A nanobody against an MD-2-related lipid-recognition protein

The starting design is a 122-residue nanobody that sets all three CDRs against a largely hydrophobic patch on its target, an MD-2-related lipid-recognition domain-containing protein from acalyptrate flies. All structures and outcomes here come from computation, and none has been checked by experiment.

Target sequence: MFNKFHSLFWDEQLILGRFAMRTILLFINFNTKLQVKPAVEFRNIICTSLDKTFSDFEYCYLKSINRTYKYFSLKVNLFKVPITSVTVNLALYKRFNGYKPFLYNITVDACKFYKNKKSFPVALYFYELWREVSNINHSCPYNHDLILEKLTTDKMNHHLTTVLPFPEGDYMVQMHWYAYGINRATFQIFLSKDK

Starting nanobody: QVQLQESGGGLVQAGGSLRLSCAASGSVFIGSFMGWYRQAPGKEREFVATIFGGRLKTYADSVKGRFTISRDNAKNTVYLQMNSLKPEDTAVYYCAVLGLGADIPAGDALYWGQGTQVTVSS

The predicted pose of the binder on its target:
């Protein structure tokens, strides 16, 4: 019994040792490459009010803590509450000779979306980006300023690379915010994707 | 112009399995939002499953755990694997291309296939 048991343990320890060393070396190699360069790099954000009597940005910025840790924060003052009609358009643009429409364009009635989120699975997926970091998390009416704080680029990178296949290149994500059928604000997010 | 061609329908016994295929032509692409709907005789068309990108999948409650939607981007094809089939799964199954902001239960598709008949016998 001892010799059989000893032989089993010795062979397993040797095999596990070789596997563990090989795995450690592969892990170091992968982590070094993966941690040096994110798949998507966010370059800039531009927020524009198109009607300052209706709403305006108190702040809107991308802050870099380091190369791999950035976050977005914004606040929108709403001057004509309650707001009961909101439509959002989001479109992807790729840089060729100028920015041109590319692949993705979505228009969502935000009041309907927030009332029945499960009926809009694509919008629901992107809503998870800001759900826990904003007060933009309920159906109309809106009776308060809009706040989104510290949406990390790491979370955005993970969302974009998990679901959205798009080739390498330079991109702009443009959002239009409509209230009562009128374009009140735009958001532009500039990013680049490596292979 | 987008064209959708369903295949793989037929007659199967209850408890059996069937795999539907939807081959897309034209500019329908791997980033498309696609889905399966079904219509039983005398009933409204109902949502079955959707897929966006490679991994964002949604299922009707009546098929969760039994049906699996998937796609093969190299073949530009979407699949519906149907397991543990029941007589109430009998319907014409339609492939669809959806707008990204679509209200899924409402069935607002941009393009529809011709449909493939699935019949589940007792």
């Amino acid at each position: 019994m001892f010799n059989k048991f000893h032989s089993l343990f010795w062979d397993e320890q040797l095999i596990l040792g070789r596997f563990a060393m090989r795995t450690i070396l592969l892990f170091i190699n992968f982590n070094t490459k993966l941690q040096v360069k994110p798949a998507v790099e966010f370059r800039n954000i531009i927020c524009t009010s198109l009607d300052k009597t209706f709403s305006d940005f108190e702040y809107c910025y991308l802050k870099s803590i380091n190369r791999t840790y950035k976050y977005f924060s914004l606040k929108v003052n709403l001057f004509k509450v309650p707001i009961t009609s909101v439509t959002v358009n989001l479109a992807l643009y790729k840089r060729f000779n100028g920015y041109k429409p590319f692949l993705y364009n979505i228009t969502v009635d935000a009041c309907k979306f927030y009332k029945n989120k499960k009926s809009f699975p694509v919008a629901l997926y992107f809503y998870e980006l800001w759900r826990e970091v904003s007060n933009i998390n309920h159906s109309c009416p809106y009776n308060h300023d809009l706040i989104l704080e510290k949406l990390t680029t790491d979370k955005m990178n993970h969302h974009l690379t998990t679901v959205l296949p798009f080739p390498e290149g330079d991109y702009m994500v443009q959002m239009h915010w409509y209230a009562y059928g009128i374009n009140r604000a735009t958001f532009q997010i500039f990013l680049s994707k490596d292979k | 112009q987008v064209q959708l061609q369903e295949s793989g329908g037929g007659l199967v016994q209850a408890g059996g399995s069937l795999r539907l295929s939807c081959a897309a032509s034209g500019s329908v692409f791997i980033g498309s939002f696609m889905g399966w709907y079904r219509q039983a005789p005398g009933k409204e068309r109902e949502f079955v499953a959707t897929i966006f990108g490679g991994r964002l999948k949604t299922y009707a409650d009546s098929v969760k755990g039994r049906f699996t939607i998937s796609r093969d981007n190299a073949k530009n094809t979407v699949y519906l694997q149907m397991n543990s089939l029941k007589p109430e799964d009998t319907a014409v199954y339609y492939c669809a291309v959806l707008g990204l902001g679509a209200d899924i239960p409402a069935g607002d598709a941009l393009y529809w296939g011709q449909g493939t008949q699935v019949t589940v016998s007792s």

Numbering runs sequentially along each chain, not by an antibody scheme. In CDR1, Phe29, Ile30 and Phe33 rest on target Leu103, Pro165 and Val122, respectively. In CDR2, Phe52 sits among target Val122, Phe126, Val163 and Leu164, while Leu56 leans on target Tyr125. In CDR3, Leu100 meets target Tyr104 and Ile106, Asp103 lies against target Phe120, and Pro105 against target Ser119. Binder Ile104 covers target Pro121 and makes a backbone-to-backbone hydrogen bond with Ser119. Each variant is built on, and compared with, the best design so far, called the template.

1. D103H is predicted to diminish binding sharply. In the template this CDR3 aspartate lies against target Phe120, but with histidine the nanobody cannot be placed reliably, so there are no new contacts to read. The mutation both removes a negative charge and adds a ring, and either could be responsible. Asp103 stays.

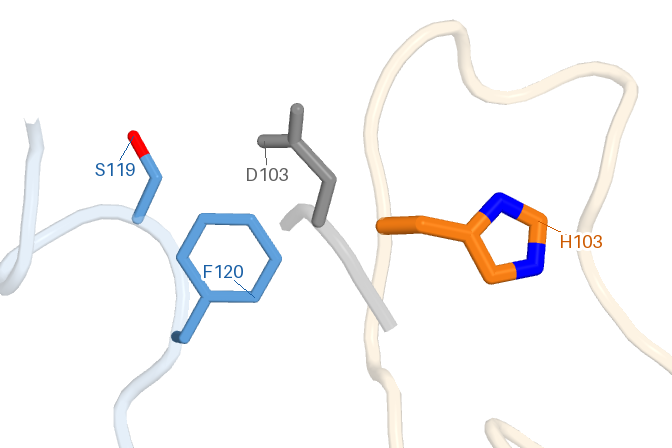
D103H laid onto the template's pose, with the old side chain in gray, the new one in orange, and target Ser119 and Phe120 in blue. Only one of the repeated predictions is pictured each time, with dashes for its possible hydrogen bonds; only those that persist from model to model count as bonds in the text.

2. With I30N and T58F together, predicted binding is weaker. In CDR1, Ile30 rests on target Pro165, which the polar asparagine only grazes. In CDR2, Thr58 hardly reaches target Pro121, whereas phenylalanine lies against both Pro121 and Lys118. The lost hydrophobic contact may outweigh the new ones, or the ring may itself be a poor fit; the pair cannot tell us which. Neither mutation is kept.

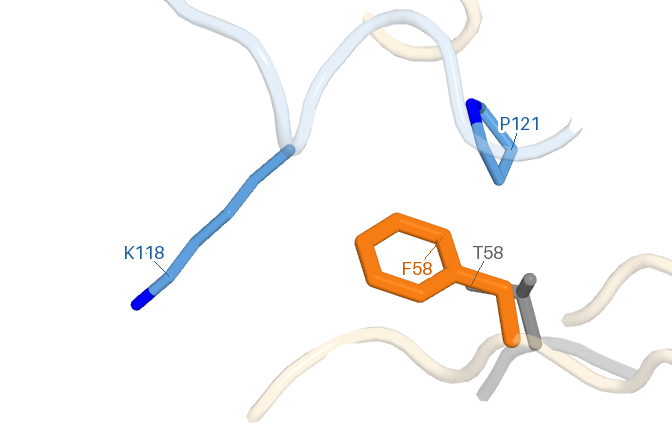
T58F beside target Lys118 and Pro121.

3. F33L is predicted to boost binding. Leucine keeps the contact that this CDR1 phenylalanine makes with Val122, on a target helix, and binder Leu56 now reaches Val122 as well. A plausible reading is that the smaller, still hydrophobic side chain lets CDR1 and CDR2 settle more comfortably around the valine. This variant becomes the template.

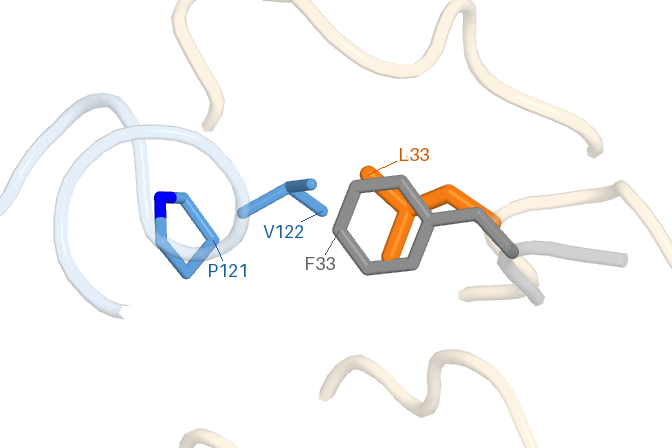
F33L with target Pro121 and Val122.

4. The D103N variant is expected to be a much weaker binder. Asparagine lies against target Phe120 as aspartate does, yet over in CDR2, Phe52 loses target Val163 and Leu56 loses target Val122. Since the amide is nearly the same size as the carboxylate, and histidine also fares badly, the likely requirement is aspartate's charge or hydrogen-bonding pattern. It might help shape CDR3, though the contacts do not show how. The template is unchanged.

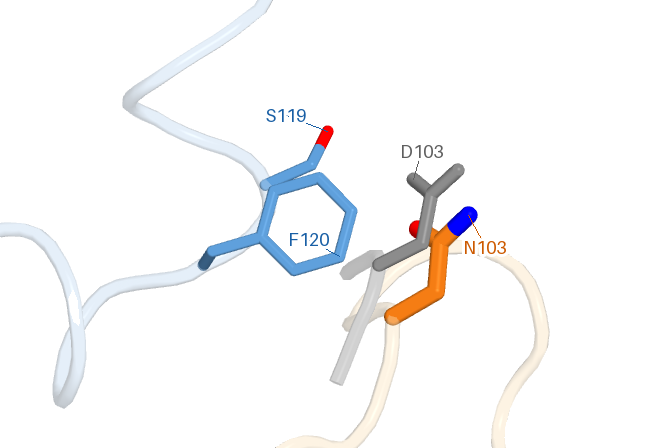
D103N next to target Ser119 and Phe120.

5. Combining L33V and L56I gives a variant that is far inferior by the score. In the template both leucines touch target Val122, and Leu56 also meets target Tyr125; the variant has no dependable pose. Both replacements are hydrophobic but branch at the beta carbon, bringing bulk close to the backbone, and valine also has less reach. Shape may therefore matter here, although neither mutation can be blamed alone. Both leucines stay.

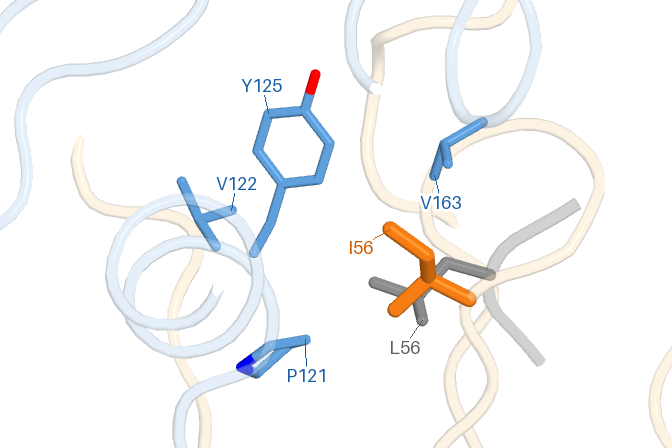
L56I among target Pro121, Val122, Tyr125 and Val163.

6. Predicted binding is much weaker with A102L and I104F. In the template's CDR3, Ala102 just brushes target Ser119 and Phe120, while Ile104 sits against target Ser119 and Pro121 and supplies the backbone hydrogen bond. With both side chains enlarged, no convincing placement emerges. Extra bulk could prevent the close approach that this hydrogen bond needs, but the two effects are not separated, and the pair is dropped.

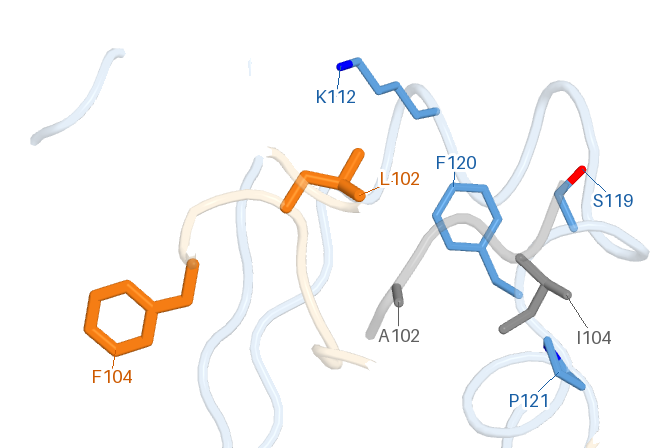
I104F and A102L laid onto the template's pose, near target Lys112, Ser119, Phe120 and Pro121.

7. L100Y is predicted to diminish binding greatly. The CDR3 leucine rests on Ile106, in a target strand. Tyrosine lies against target Tyr104 instead and forms a backbone-to-backbone hydrogen bond with target Leu103. The pose shifts: relative to the template, binder Phe29 and Ile30 gain contact with target Leu103 and Pro165, while binder Leu56 comes off target Val122. The ring seems to be accommodated only by reseating the nanobody less favorably, so Leu100 is retained.

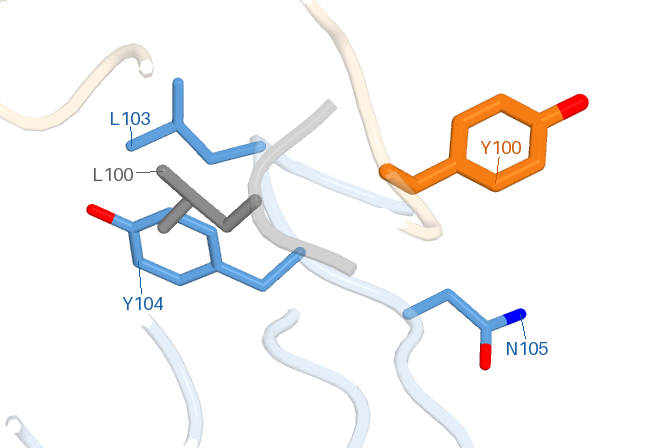
L100Y with target Leu103, Tyr104 and Asn105, the old binder laid onto the new pose.

8. G31D makes for a far inferior design by the score. This CDR1 glycine only skims target Leu103 and Tyr104, whereas aspartate presses against Tyr104 and hydrogen-bonds to it. Those added contacts do not explain the loss. Stripping water from a carboxylate beside a hydrophobic surface may cost more than the bond returns, or the loop may need glycine's backbone freedom. Gly31 stays.

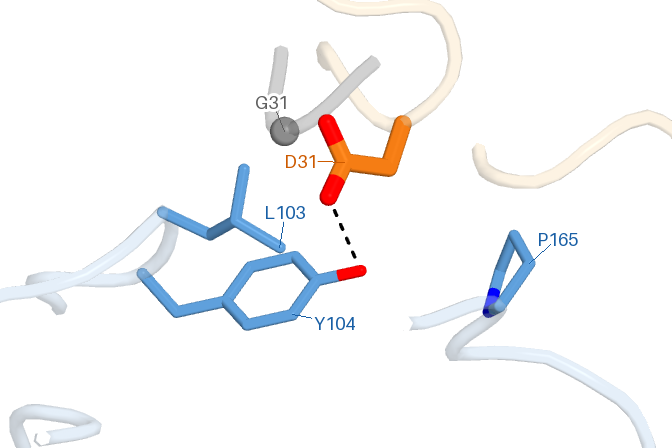
G31D alongside target Leu103, Tyr104 and Pro165.

9. With A102G, the nanobody is expected to be a much weaker binder. Ala102 makes only glancing contact with target Ser119 and Phe120, yet removing its methyl group leaves the pose uncertain. So slight a contact hardly accounts for the result, and it may be that glycine makes CDR3 too flexible to present its neighboring residues well. The template keeps alanine.

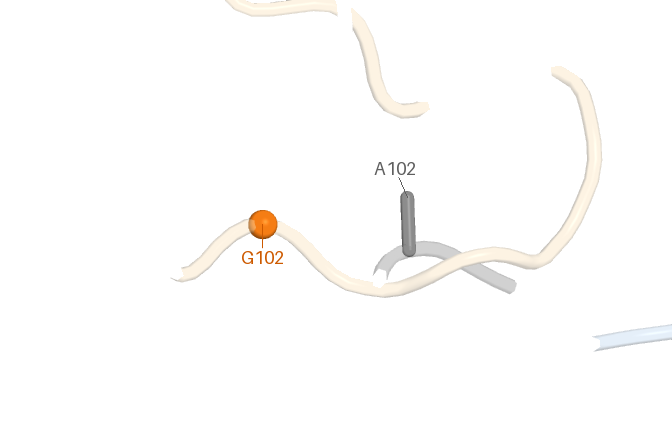
A102G laid onto the template's pose, with no target residue close enough to be drawn.

10. P105Y and D108N together are predicted to boost binding. Tyrosine lies against target Ser119, as proline does, and binder position 108 has no persistent target contact before or after, so the contacts leave the gain unexplained. Tyrosine offers a broader surface and frees the CDR3 backbone from proline's ring, while asparagine removes a negative charge. Either might help, and both join F33L in the new template.

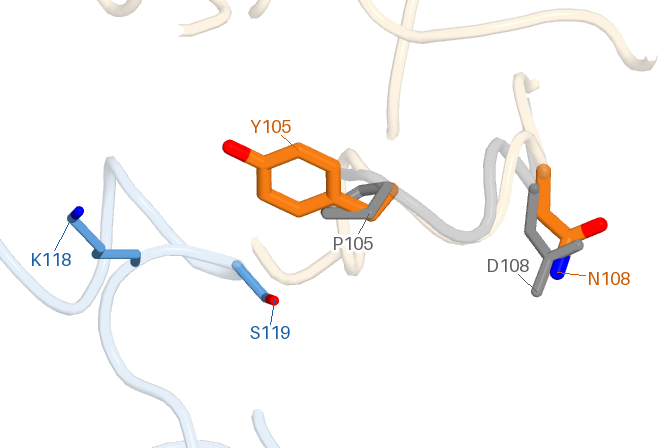
P105Y and D108N with target Lys118 and Ser119.

11. T58V leaves predicted binding about the same. Replacing threonine's hydroxyl with a methyl turns a marginal touch on target Pro121 into proper packing, and binder Leu100 picks up target Val122. The added contacts bring no clear benefit, which suggests that this part of CDR2 is peripheral. The template keeps Thr58.

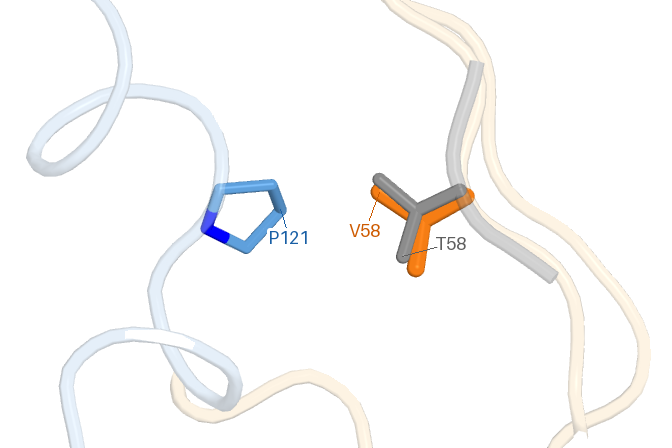
T58V beside target Pro121.

12. The I30F variant is roughly level with the template by the score. Phenylalanine preserves isoleucine's contact with target Pro165 and extends to target Leu103. These nonpolar loop residues apparently have room for a ring but offer little reward for it, and the mutation is not carried forward.

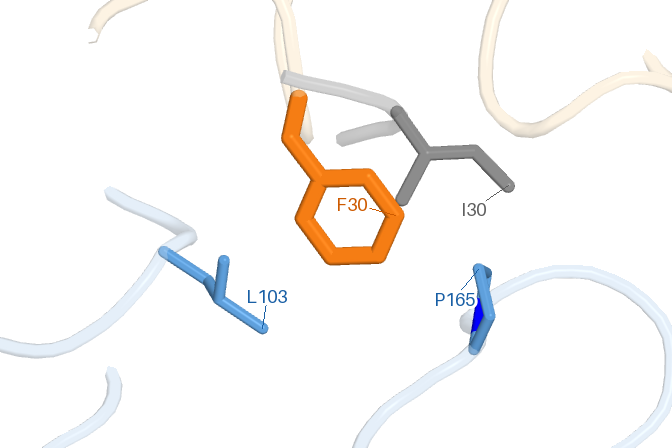
I30F with target Leu103 and Pro165, the old binder laid onto the new pose.

13. I30V is predicted to make little difference to binding. The shorter valine gives up target Pro165 and only brushes target Leu103 and Tyr104. With larger and smaller hydrophobic residues both tolerated, the Pro165 contact looks dispensable. The loss in variant 2 is thus more likely to reflect asparagine's polarity or T58F than that contact alone. Ile30 remains.

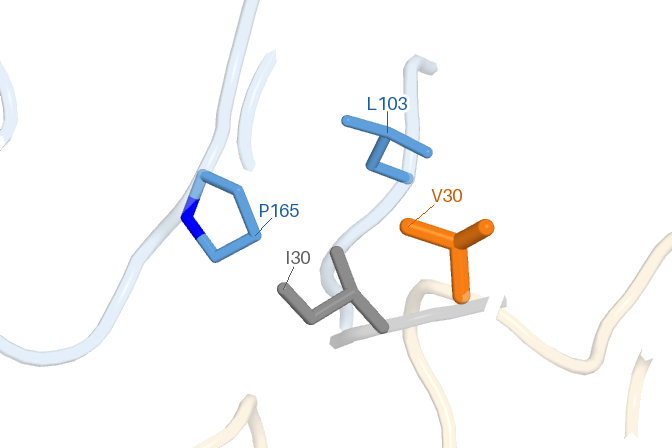
I30V near target Leu103 and Pro165.

14. With G101M, predicted binding is essentially unchanged. The CDR3 glycine hovers near target Ile106, Thr107, Val108 and Phe120, and methionine reaches in to meet Val108 and Ala123. Binder Gly31 also gains a backbone hydrogen bond to target Tyr104, and binder Asp103 now touches and hydrogen-bonds to target Ser119. There is evidently room for a side chain, but the cost of ordering a flexible methionine may offset the gains. Gly101 is kept.

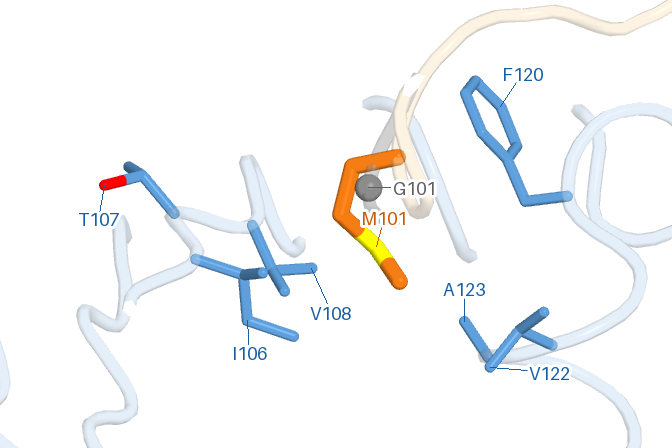
G101M among target Ile106, Thr107, Val108, Phe120, Val122 and Ala123.

15. The L100F variant is expected to be a weaker binder. Phenylalanine retains leucine's contact with target Ile106 and adds target Tyr104, so lost packing is not the explanation. Taken with the larger penalty for tyrosine, this suggests that a flat, rigid ring suits this spot on the strand less well than a smaller aliphatic group. Leucine stays.

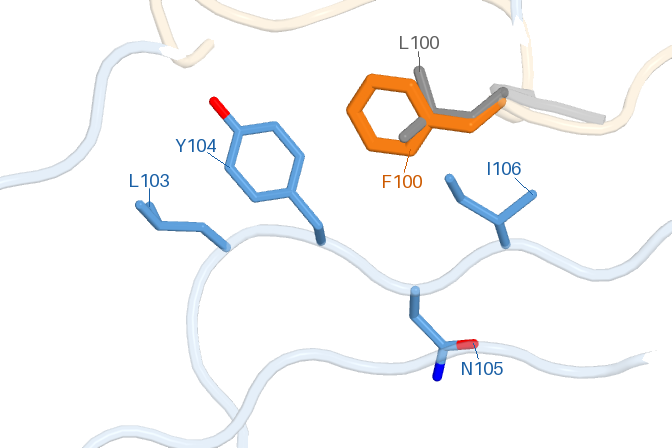
L100F against target Leu103, Tyr104, Asn105 and Ile106.

16. L56P is predicted to diminish binding. Proline keeps leucine's contact with target Tyr125 and adds target Val163. Binder Leu33 also gains target Pro121, and binder Phe52 gains target Tyr125 and Phe126. The contacts alone would not suggest a loss; proline may strain CDR2 by restricting the backbone and removing an amide hydrogen. The template stands.

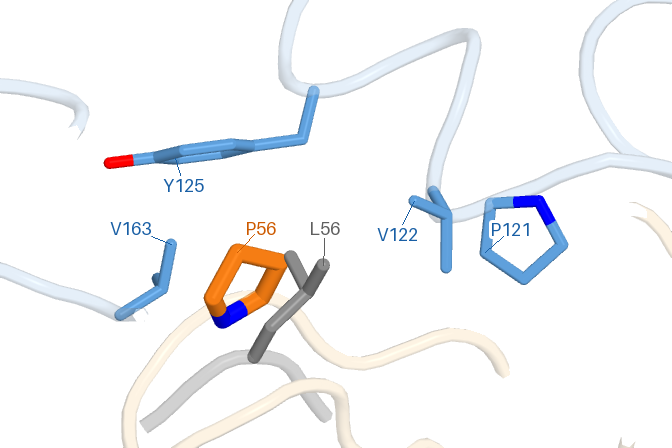
L56P with target Pro121, Val122, Tyr125 and Val163.

The best design overall is variant 10, which carries F33L, P105Y and D108N. Its predicted binding is much stronger than that of the starting nanobody, and its interface is modelled with confidence.

Final nanobody: QVQLQESGGGLVQAGGSLRLSCAASGSVFIGSLMGWYRQAPGKEREFVATIFGGRLKTYADSVKGRFTISRDNAKNTVYLQMNSLKPEDTAVYYCAVLGLGADIYAGNALYWGQGTQVTVSS

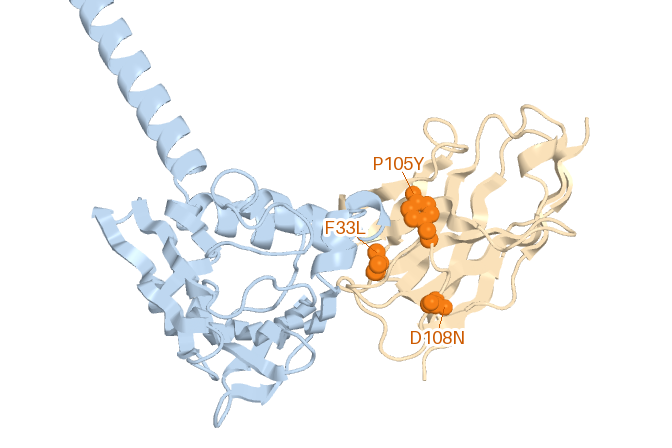
The whole final complex, with the target in pale blue, the binder in pale orange, and the side chains changed by F33L, P105Y and D108N as orange spheres.

The predictions favor a binder that fits hydrophobic side chains around the target's largely helical stretch from Ser119 to Tyr125 and onto the adjoining strand and loops. In the nanobody, that means leucine in preference to phenylalanine at 33, against target Val122; Phe52, never varied here, against target Val122, Val163 and Leu164; and leucine at 56, against target Tyr125. CDR3 does best with an aliphatic Leu100 on target Ile106, alanine at 102 and aspartate at 103 beside target Phe120. Its Ile104 covers target Pro121 and holds the backbone hydrogen bond to Ser119. Binder Tyr105, also on that serine, is supported only as a pair with Asn108. In CDR1, Phe29 and Ile30 cover target Leu103 and Pro165.

Binder position 30 tolerates valine or phenylalanine, 58 valine and 101 methionine, all without clear gain. The predictions disfavor histidine or asparagine at binder position 103, aromatic rings at 100, aspartate at 31, glycine at 102 and proline at 56, along with the pairs I30N/T58F, L33V/L56I and A102L/I104F. Extra contacts repeatedly fail to strengthen predicted binding, so what this surface appears to favor is well-fitted nonpolar side chains on loops that keep their shape.